# Side-chain swaps in a minibinder against an HNH nuclease domain-containing protein

The target was a bacterial HNH nuclease domain-containing protein, or possibly one domain of it.

Target sequence: MSFLSELVRERVRLRAANRCEYCLSHQDYILGRLQIDHIQPLAVGGLNTEDNLCLACELCNQYKWKQTVGLDPESGEVVPLFNPRNQRWREHFNWSPEGIEIIGITACGRATIGALRLNNNLAVIVRKNWVQAGWHPPN

Starting binder sequence: QHFPTDEEILEFLKAFRDFLEAVDEGEDVQEVYDRFMAGPYRHFVSNQLPKDRALRDREQVRQAIAFLDNVIADLEEVIRR

Predicted complex (target, then binder):
């Protein structure tokens, strides 16, 4: 990870409302630390600027890795992944009625669910426990 | 491409639960963290974990263990299917 000041790190956390910007998991509900990550990796020309930074949980970060595109299973087309700096989460995703799964409502949303495995078994299990506790899904 | 499997996640969760149990039993957080980082799961945790205020609150550690026990049991059941 390149050098980032604590002031920049705090701005990124506040901008994301302390949530993973892909799966919306809140810092208070997870066991690890939400990480600051590059939306476009430095290795493929991404800049070390705040408009290329996001807050992501460990699994979303690991599944995303170096990907910037994903396959939309509905159309069969490869499309850019959701970018939290210039797209709104609710325009591409919704919660299932029970709040446990993330539903893609656009090609971008569906591709991102697959590429980042937003409905992996751990995520669904954890969300089920949060729903039972009465504080998921977020508004 | 590096994607953790459900089995790798399960083994990490069990190891992390053991970490929390050691903290609950009164071991020093930094010492338990250093022991954990010597093992195979260091890539799953943040280097900020020893500074986590919740790890120093005994009741919050116990609540985290109980939560983990539920998640581990559910994940074991899913893997079994």
């Amino acid at each position: 990870m390149s050098f980032l000041s604590e002031l920049v790190r705090e701005r990124v956390r506040l901008r994301a409302a302390n949530r993973c910007e892909y799966c919306l998991s809140h810092q208070d509900y997870i066991l690890g630390r939400l990480q600051i990550d590059h939306i476009q990796p430095l290795a493929v020309g991404g800049l070390n600027t705040e408009d290329n930074l996001c807050l992501a949980c460990e699994l979303c970060n690991q599944y995303k890795w170096k990907q910037t595109v994903g396959l939309d299973p509905e159309s069969g087309e490869v499309v850019p992944l959701f970018n939290p700096r210039n797209q709104r989460w609710r325009e591409h995703f919704n919660w299932s009625p029970e709040g446990i799964e993330i539903i893609g409502i656009t090609a971008c949303g569906r591709a991102t669910i697959g590429a980042l495995r937003l409905n992996n078994n751990l995520a669904v299990i954890v969300r089920k426990n949060w729903v039972q506790a009465g504080w998921h899904p977020p508004n | 491409q590096h994607f953790p499997t459900d089995e790798e996640i399960l083994e990490f969760l069990k190891a992390f639960r053991d970490f929390l149990e050691a903290v609950d039993e009164g071991e020093d957080v930094q010492e338990v963290y250093d022991r954990f980082m010597a093992g195979p799961y260091r890539h799953f945790v943040s280097n900020q974990l020893p500074k986590d205020r919740a790890l120093r609150d005994r009741e919050q550690v116990r609540q985290a263990i109980a939560f983990l026990d539920n998640v581990i049991a559910d994940l074991e059941e899913v893997i079994r299917r």

Every structure and every effect on binding described here was predicted by computer rather than measured.

## The binder's central loop and helix 4

The first step made two swaps in the binder, Q48W in the central loop and L68I in helix 4. Q48 had grazed target R33, and L68 had rested against target L31. The variant ranked worse than the starting design. W48 lay against target G32 and E58, I68 still met target L31, and binder N47 reached target R33. The added contact brought no net gain, perhaps because the large indole ring fitted the loop poorly or the branched isoleucine suited the helix less well.

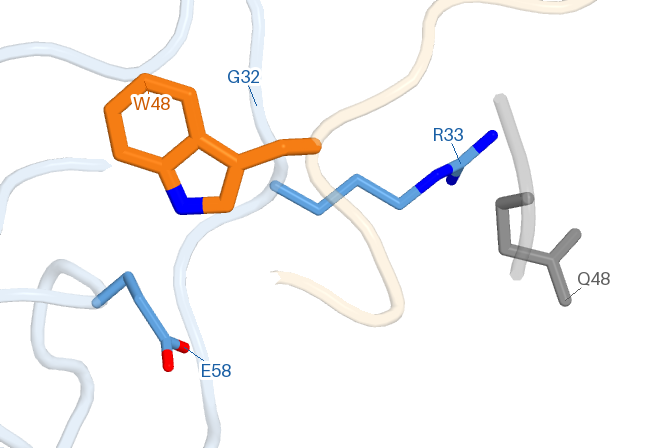
Q48W near target G32, R33 and E58, with the old binder laid onto the new pose, the old side chain gray, the new one orange and target residues blue. These views use one predicted model apiece and draw its polar contacts as dashes; the text follows the consensus of the predictions, so the two can differ.

The next step tried H2F, D52E and L68K on the starting design. H2 and D52 had only brushed target Q62 and R33, respectively, while L68 had leaned on target L31. This combination underperformed badly in silico. F2 stayed marginal, E52 had no lasting partner, K68 hardly reached target L31, and binder I9 lost target L59. Placing a charge beside a hydrophobic leucine was a plausible cause, though that swap was not tested alone.

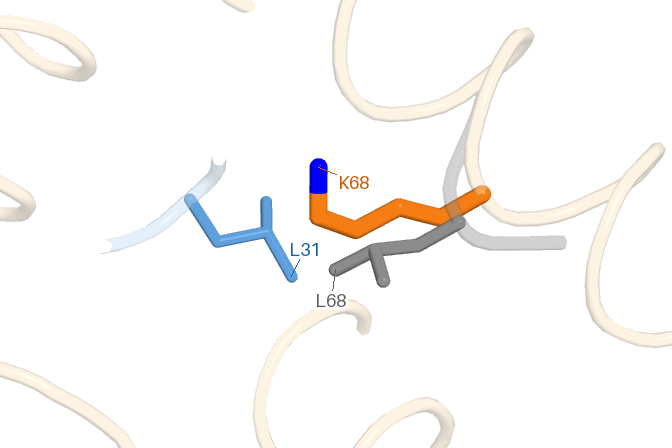
L68K beside target L31.

S46Y, V71I and D74L followed. In the loop, S46 had touched target R33. In helix 4, V71 had sat against target I125 and V126, and D74 had met target I125 while forming a salt bridge with target K128. The result ranked far worse than the start. The binder shifted, leaving Y46 without a partner, I71 on target V126 alone and L74 on target I125 without the salt bridge. Binder N70 gained a hydrogen bond to target N129, but binder F67 came away from target N129 and W130. Added bulk and the missing charge pair may have unseated the helix.

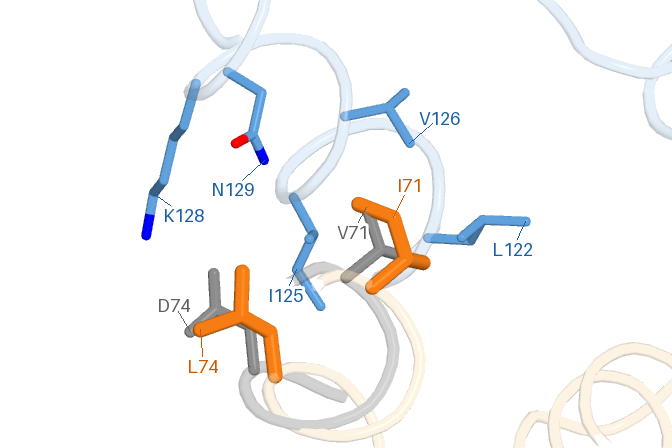
V71I and D74L facing target I125, V126, K128 and N129.

Another step combined Q48G with Q63W and A64M in helix 4. Q48 and A64 had lightly touched target R33 and L31, respectively, and Q63 had made no consistent contact. The variant outperformed the start in silico and became the best design so far, carrying all three swaps forward.

G48 formed a backbone-to-backbone hydrogen bond with target R33, W63 settled against target W135, and M64 had no stable partner. Nearby, binder S46 hydrogen-bonded to target E58, while binder N47 met target R33 and bonded to the backbone of target L34. Glycine allows backbone angles that other residues resist, which may have let the loop lie closer to the target. The tryptophan pairing could also have helped, and the two effects could not be separated.

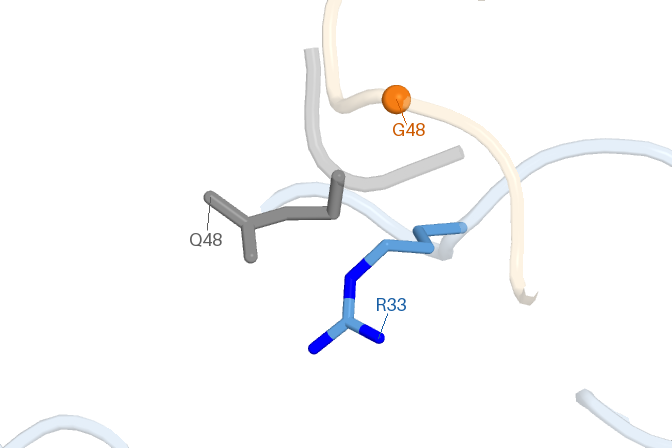
Q48G next to target R33.

## Around target R33, Q35 and N121

D6T and N47S came next. D6, in helix 1, had rested on target N121 and hydrogen-bonded to it. N47 had lain against target R33 and Q35 while bonding to the backbone of target L34. The pair ranked far worse than the best design so far. T6 scarcely reached target N121, and binder P4 slipped off target Y63. S47 kept its neighbors but bonded to the backbone of target R33 instead. Both replacements were still polar, so the reach and geometry of the original groups probably mattered.

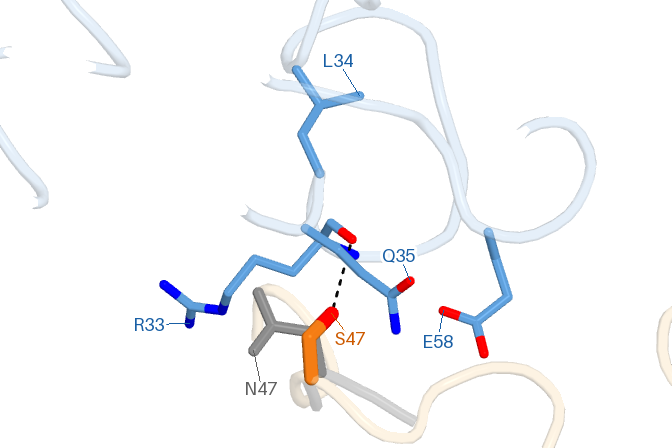
N47S among target R33, L34, Q35 and E58.

The following step introduced N47E, P50Q and V71F. N47 had engaged target R33, L34 and Q35, P50 had covered target L31, G32 and R33, and V71 had met target I125 and V126. In silico, the variant underperformed by a wide margin. F71 extended to target N129 and Q50 bonded to the backbone of target L31, but E47 disengaged. The hydrogen bonds from binder S46 to target E58 and from binder G48 to target R33 also vanished. Disruption of the loop likely outweighed any gain along the helix.

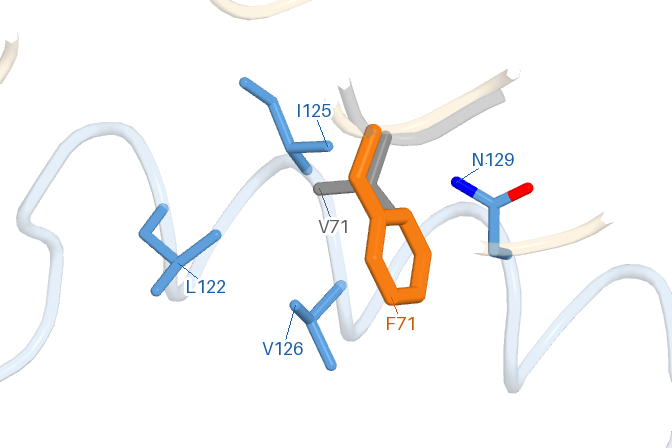
V71F beside target L122, I125, V126 and N129.

S46P and P50A changed only the loop, where S46 had hydrogen-bonded to target Q35 and E58, and P50 had lain across target L31 to R33. This design ranked worse. P46 merely brushed target Q35 and A50 lost touch, although binder L49 moved onto target G32 and R33, and binder D52 formed a salt bridge with the latter. Proline lacks both serine's hydroxyl and a backbone NH, and alanine offers less surface than a proline ring, so either swap could have been costly.

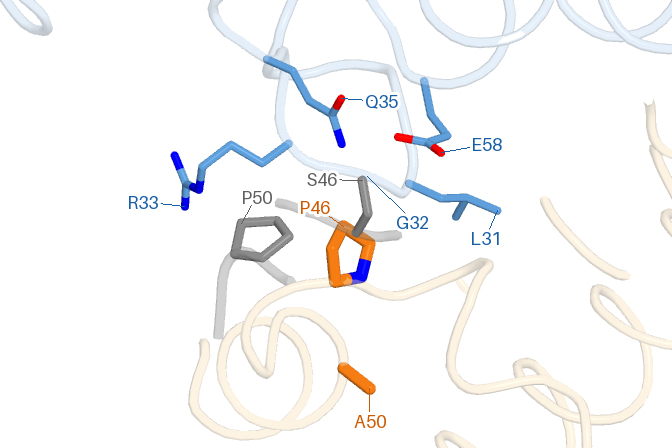
S46P and P50A with target L31, G32, R33, Q35 and E58.

Then came L49A, N70T and L75Y. L49 had skimmed target L31 and R33, N70 had skimmed target N129, and L75 had rested on target I125. Together they underperformed the best design so far in silico. A49 met target G32, T70 remained peripheral, and Y75 spanned target N121 and I125. Despite some new contacts elsewhere, binder D6 no longer sat against target N121, and binder S46 lost its bond to target E58. The tyrosine may have crowded D6 while the alanine let the loop rearrange.

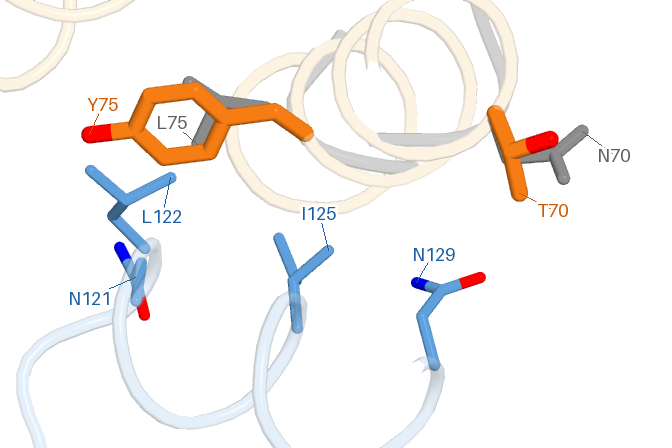
L75Y and N70T near target N121, L122, I125 and N129.

## The binder's N-terminal region and the target helix at E58 to Y63

The next swaps were F3R, D57P and W63Q, the last restoring the starting residue. F3 had lain against target Y63 and R117, D57 had had no regular partner, and binder W63 had touched target W135. The variant ranked worse. R3 kept target Y63 but brought its positive charge close to target R117, and neither P57 nor Q63 engaged. Binder S46 also lost its bonds to target Q35 and E58. Charge repulsion and the missing tryptophan contact were both reasonable explanations.

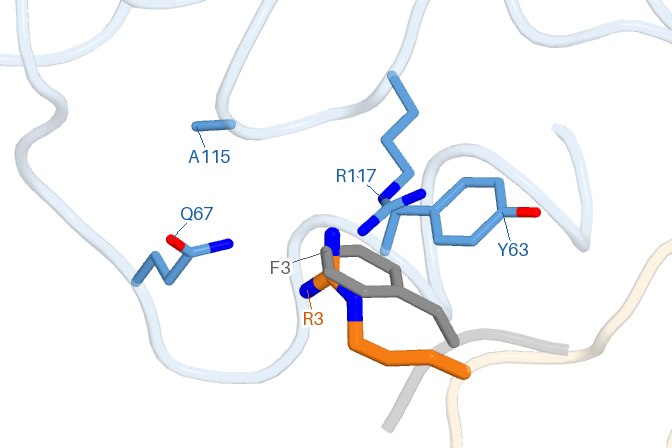
F3R beside target Y63 and R117.

I9R, F12W and F44I altered three hydrophobic residues. In helix 1, I9 had contacted target L122 and F12 target L31, while F44 in the loop had grazed target E58 and Q62. The trio underperformed in silico. R9 made a salt bridge with target E58 and a hydrogen bond to target Q62, but W12 and I44 held no contacts. Binder H43 lost its bond to target Q62, and binder S46 its bond to target Q35. The arginine may have competed with the loop for polar partners while giving up hydrophobic packing.

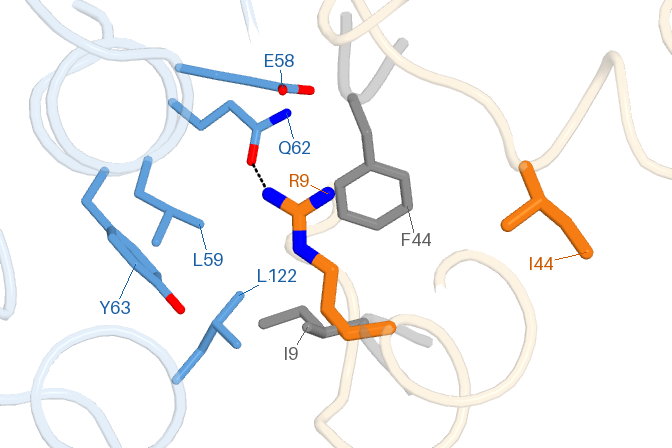
I9R and F44I with target E58, L59, Q62 and L122.

A further step joined D6L, F44R and L75Y. D6 had bonded to target N121, F44 had been at the fringe of target E58 and Q62, and L75 had leaned on target I125. It ranked far worse. The binder could not be placed reliably on the target, so there were no new contacts to explain the result. Like the earlier variant carrying D6T, this one removed the aspartate, which hinted that it mattered.

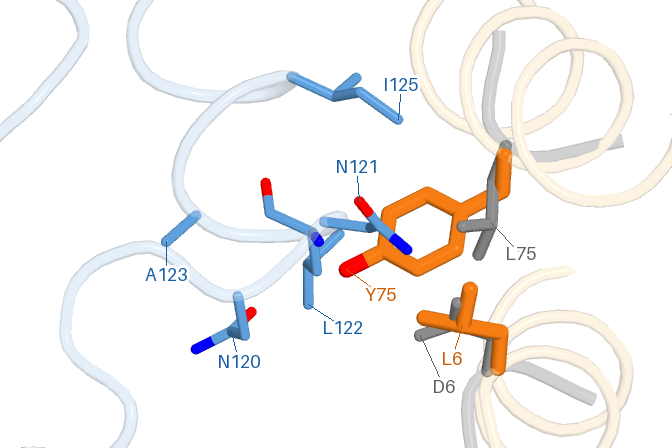
L75Y and D6L near target N121, L122 and I125, with the variant laid onto the earlier design's pose.

P4L was then paired with F44K. P4 had sat against target Y63, and F44 had made only glancing contact with target E58 and Q62. Against the best design so far, the pair ranked worse. K44 formed a salt bridge with target E58, while L4 only brushed target L59, Q62 and Y63. Binder F3 left target R117, and the bonds from binder H43 and S46 to target Q62 and Q35 disappeared again. As with R9, a new charge pair seemed to come at the loop's expense.

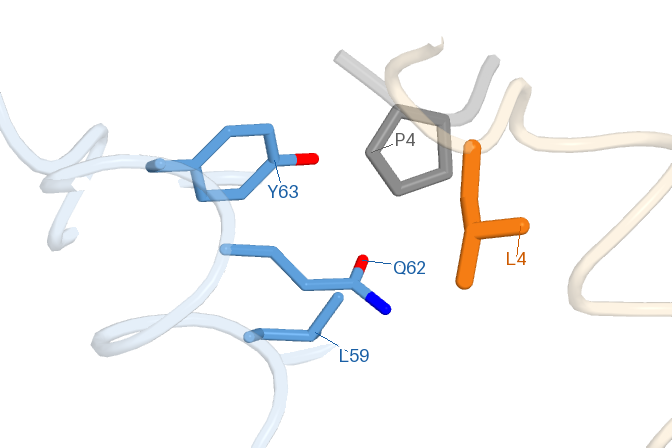
P4L facing target L59, Q62 and Y63.

## Helix 1 and the central loop

The subsequent step made I9H and L49I. I9 had rested on target L122, and L49 had lightly touched target L31 and R33. This variant ranked better, and both swaps were kept in the new best design so far. H9 bridged target L59 and L122, whereas I49 remained marginal. Binder V45 gained target G32, binder N47 added a backbone hydrogen bond to target R33, and binder V71 reached target N129, though binder P4 lost target Y63. The histidine ring may have fitted well between the two leucines, and isoleucine may have steadied the loop, but neither was tested alone.

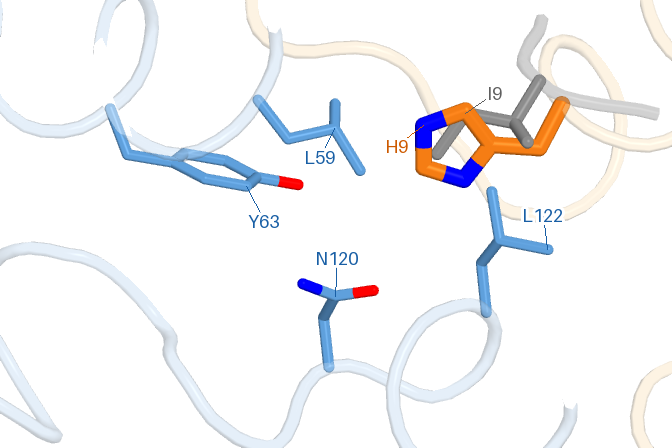
I9H among target L59, Y63, N120 and L122.

S46N, P50Q and V78I were applied to that design. S46 had bonded to target Q35 and E58, P50 had covered target G32 and R33, and V78 in helix 4 had touched target N121. The variant underperformed heavily in silico. I78 added target I125 and Q50 again bonded to the backbone of target L31, but N46 was unengaged and binder N47 lost target L34 and Q35. Both variants containing Q50 thus shed loop bonds, suggesting that proline helped hold the loop's shape.

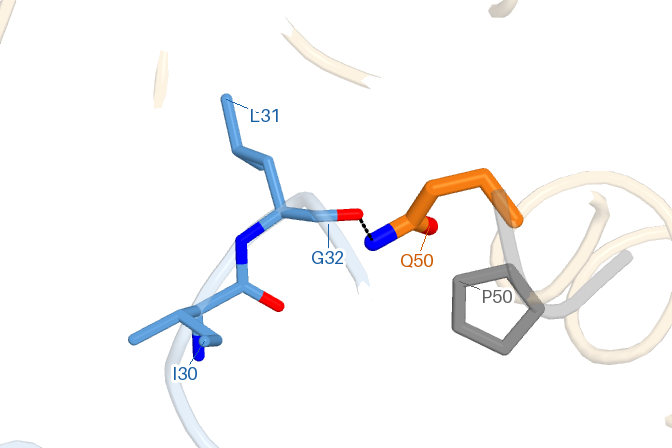
P50Q near target I30, L31 and G32, with the old binder laid onto the new pose.

Next, I49L restored the leucine, alongside K51S. I49 had only skimmed target L31 and R33, and K51 had had no lasting contact. The result ranked worse. L49 made a backbone hydrogen bond to target R33 and S51 grazed it, but binder N47 lost its hold on that arginine, and binder S46 lost its backbone bond to target E58. This fitted an indirect, loop-shaping role for isoleucine, although K51S could also have been responsible.

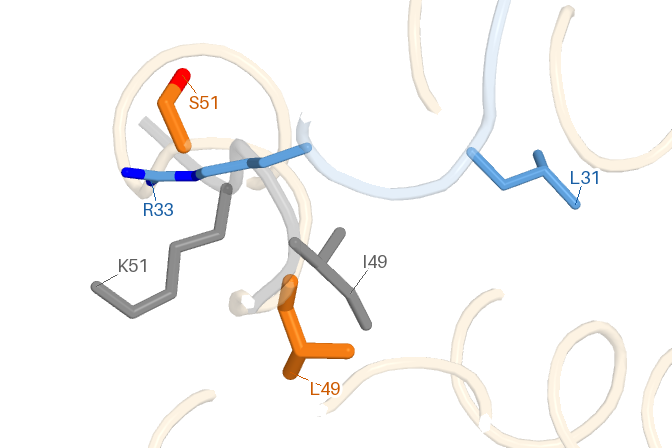
I49L and K51S beside target L31 and R33.

H9Q and S46G replaced the histidine that had spanned target L59 and L122 and the serine that had bonded to target Q35 and E58. The pair underperformed the best design so far in silico. Q9 retained only target L122, G46 lost contact, and binder N47 no longer bonded to target L34. Every replacement of S46 had occurred in a poorer variant, always with other swaps, so its small hydroxyl side chain probably helped anchor the loop.

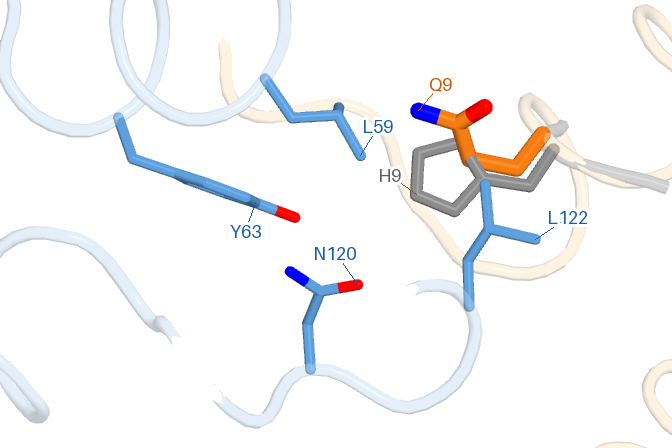
H9Q with target L59, Y63, N120 and L122.

## The whole interface

The best design overall carried I9H, Q48G, L49I, Q63W and A64M. It ranked far better than the start, and its interface was predicted with confidence.

Final binder sequence: QHFPTDEEHLEFLKAFRDFLEAVDEGEDVQEVYDRFMAGPYRHFVSNGIPKDRALRDREQVRWMIAFLDNVIADLEEVIRR

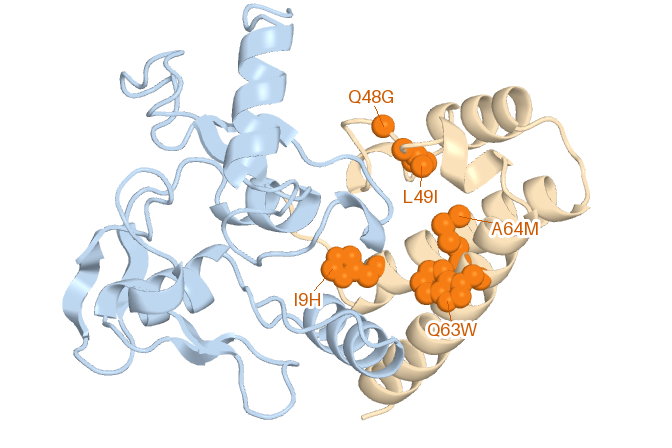
The final complex, with the target pale blue, the binder pale orange and the side chains that differ from the start as orange spheres.

The predictions favored a binder loop hydrogen-bonded to target R33, L34, Q35 and E58, with a small hydroxyl at S46, an amide at N47 and a flexible G48, followed by I49 and a rigid P50. Near the N-terminus, they favored an aromatic F3 against target Y63 and R117, a hydrogen-bonding D6 at target N121, and the compact ring of H9 between target L59 and L122. Binder F12 and F16 supplied hydrophobic cover for target L31.

Along helix 4, the favored design set aromatic W63 and F67 against target W135 and W130, respectively. Aliphatic V71, L75 and V78 lined the target helix from N121 to N129, and acidic D74 paired with target K128.

Because swaps came in groups, the cautions are inferences. The predictions disfavored positive charges at binder positions 3, 9, 44 and 68, larger side chains at 71 and 75, and replacement of D6, S46, N47 or P50. Above all, they disfavored new contacts that came at the cost of the loop's hydrogen bonds.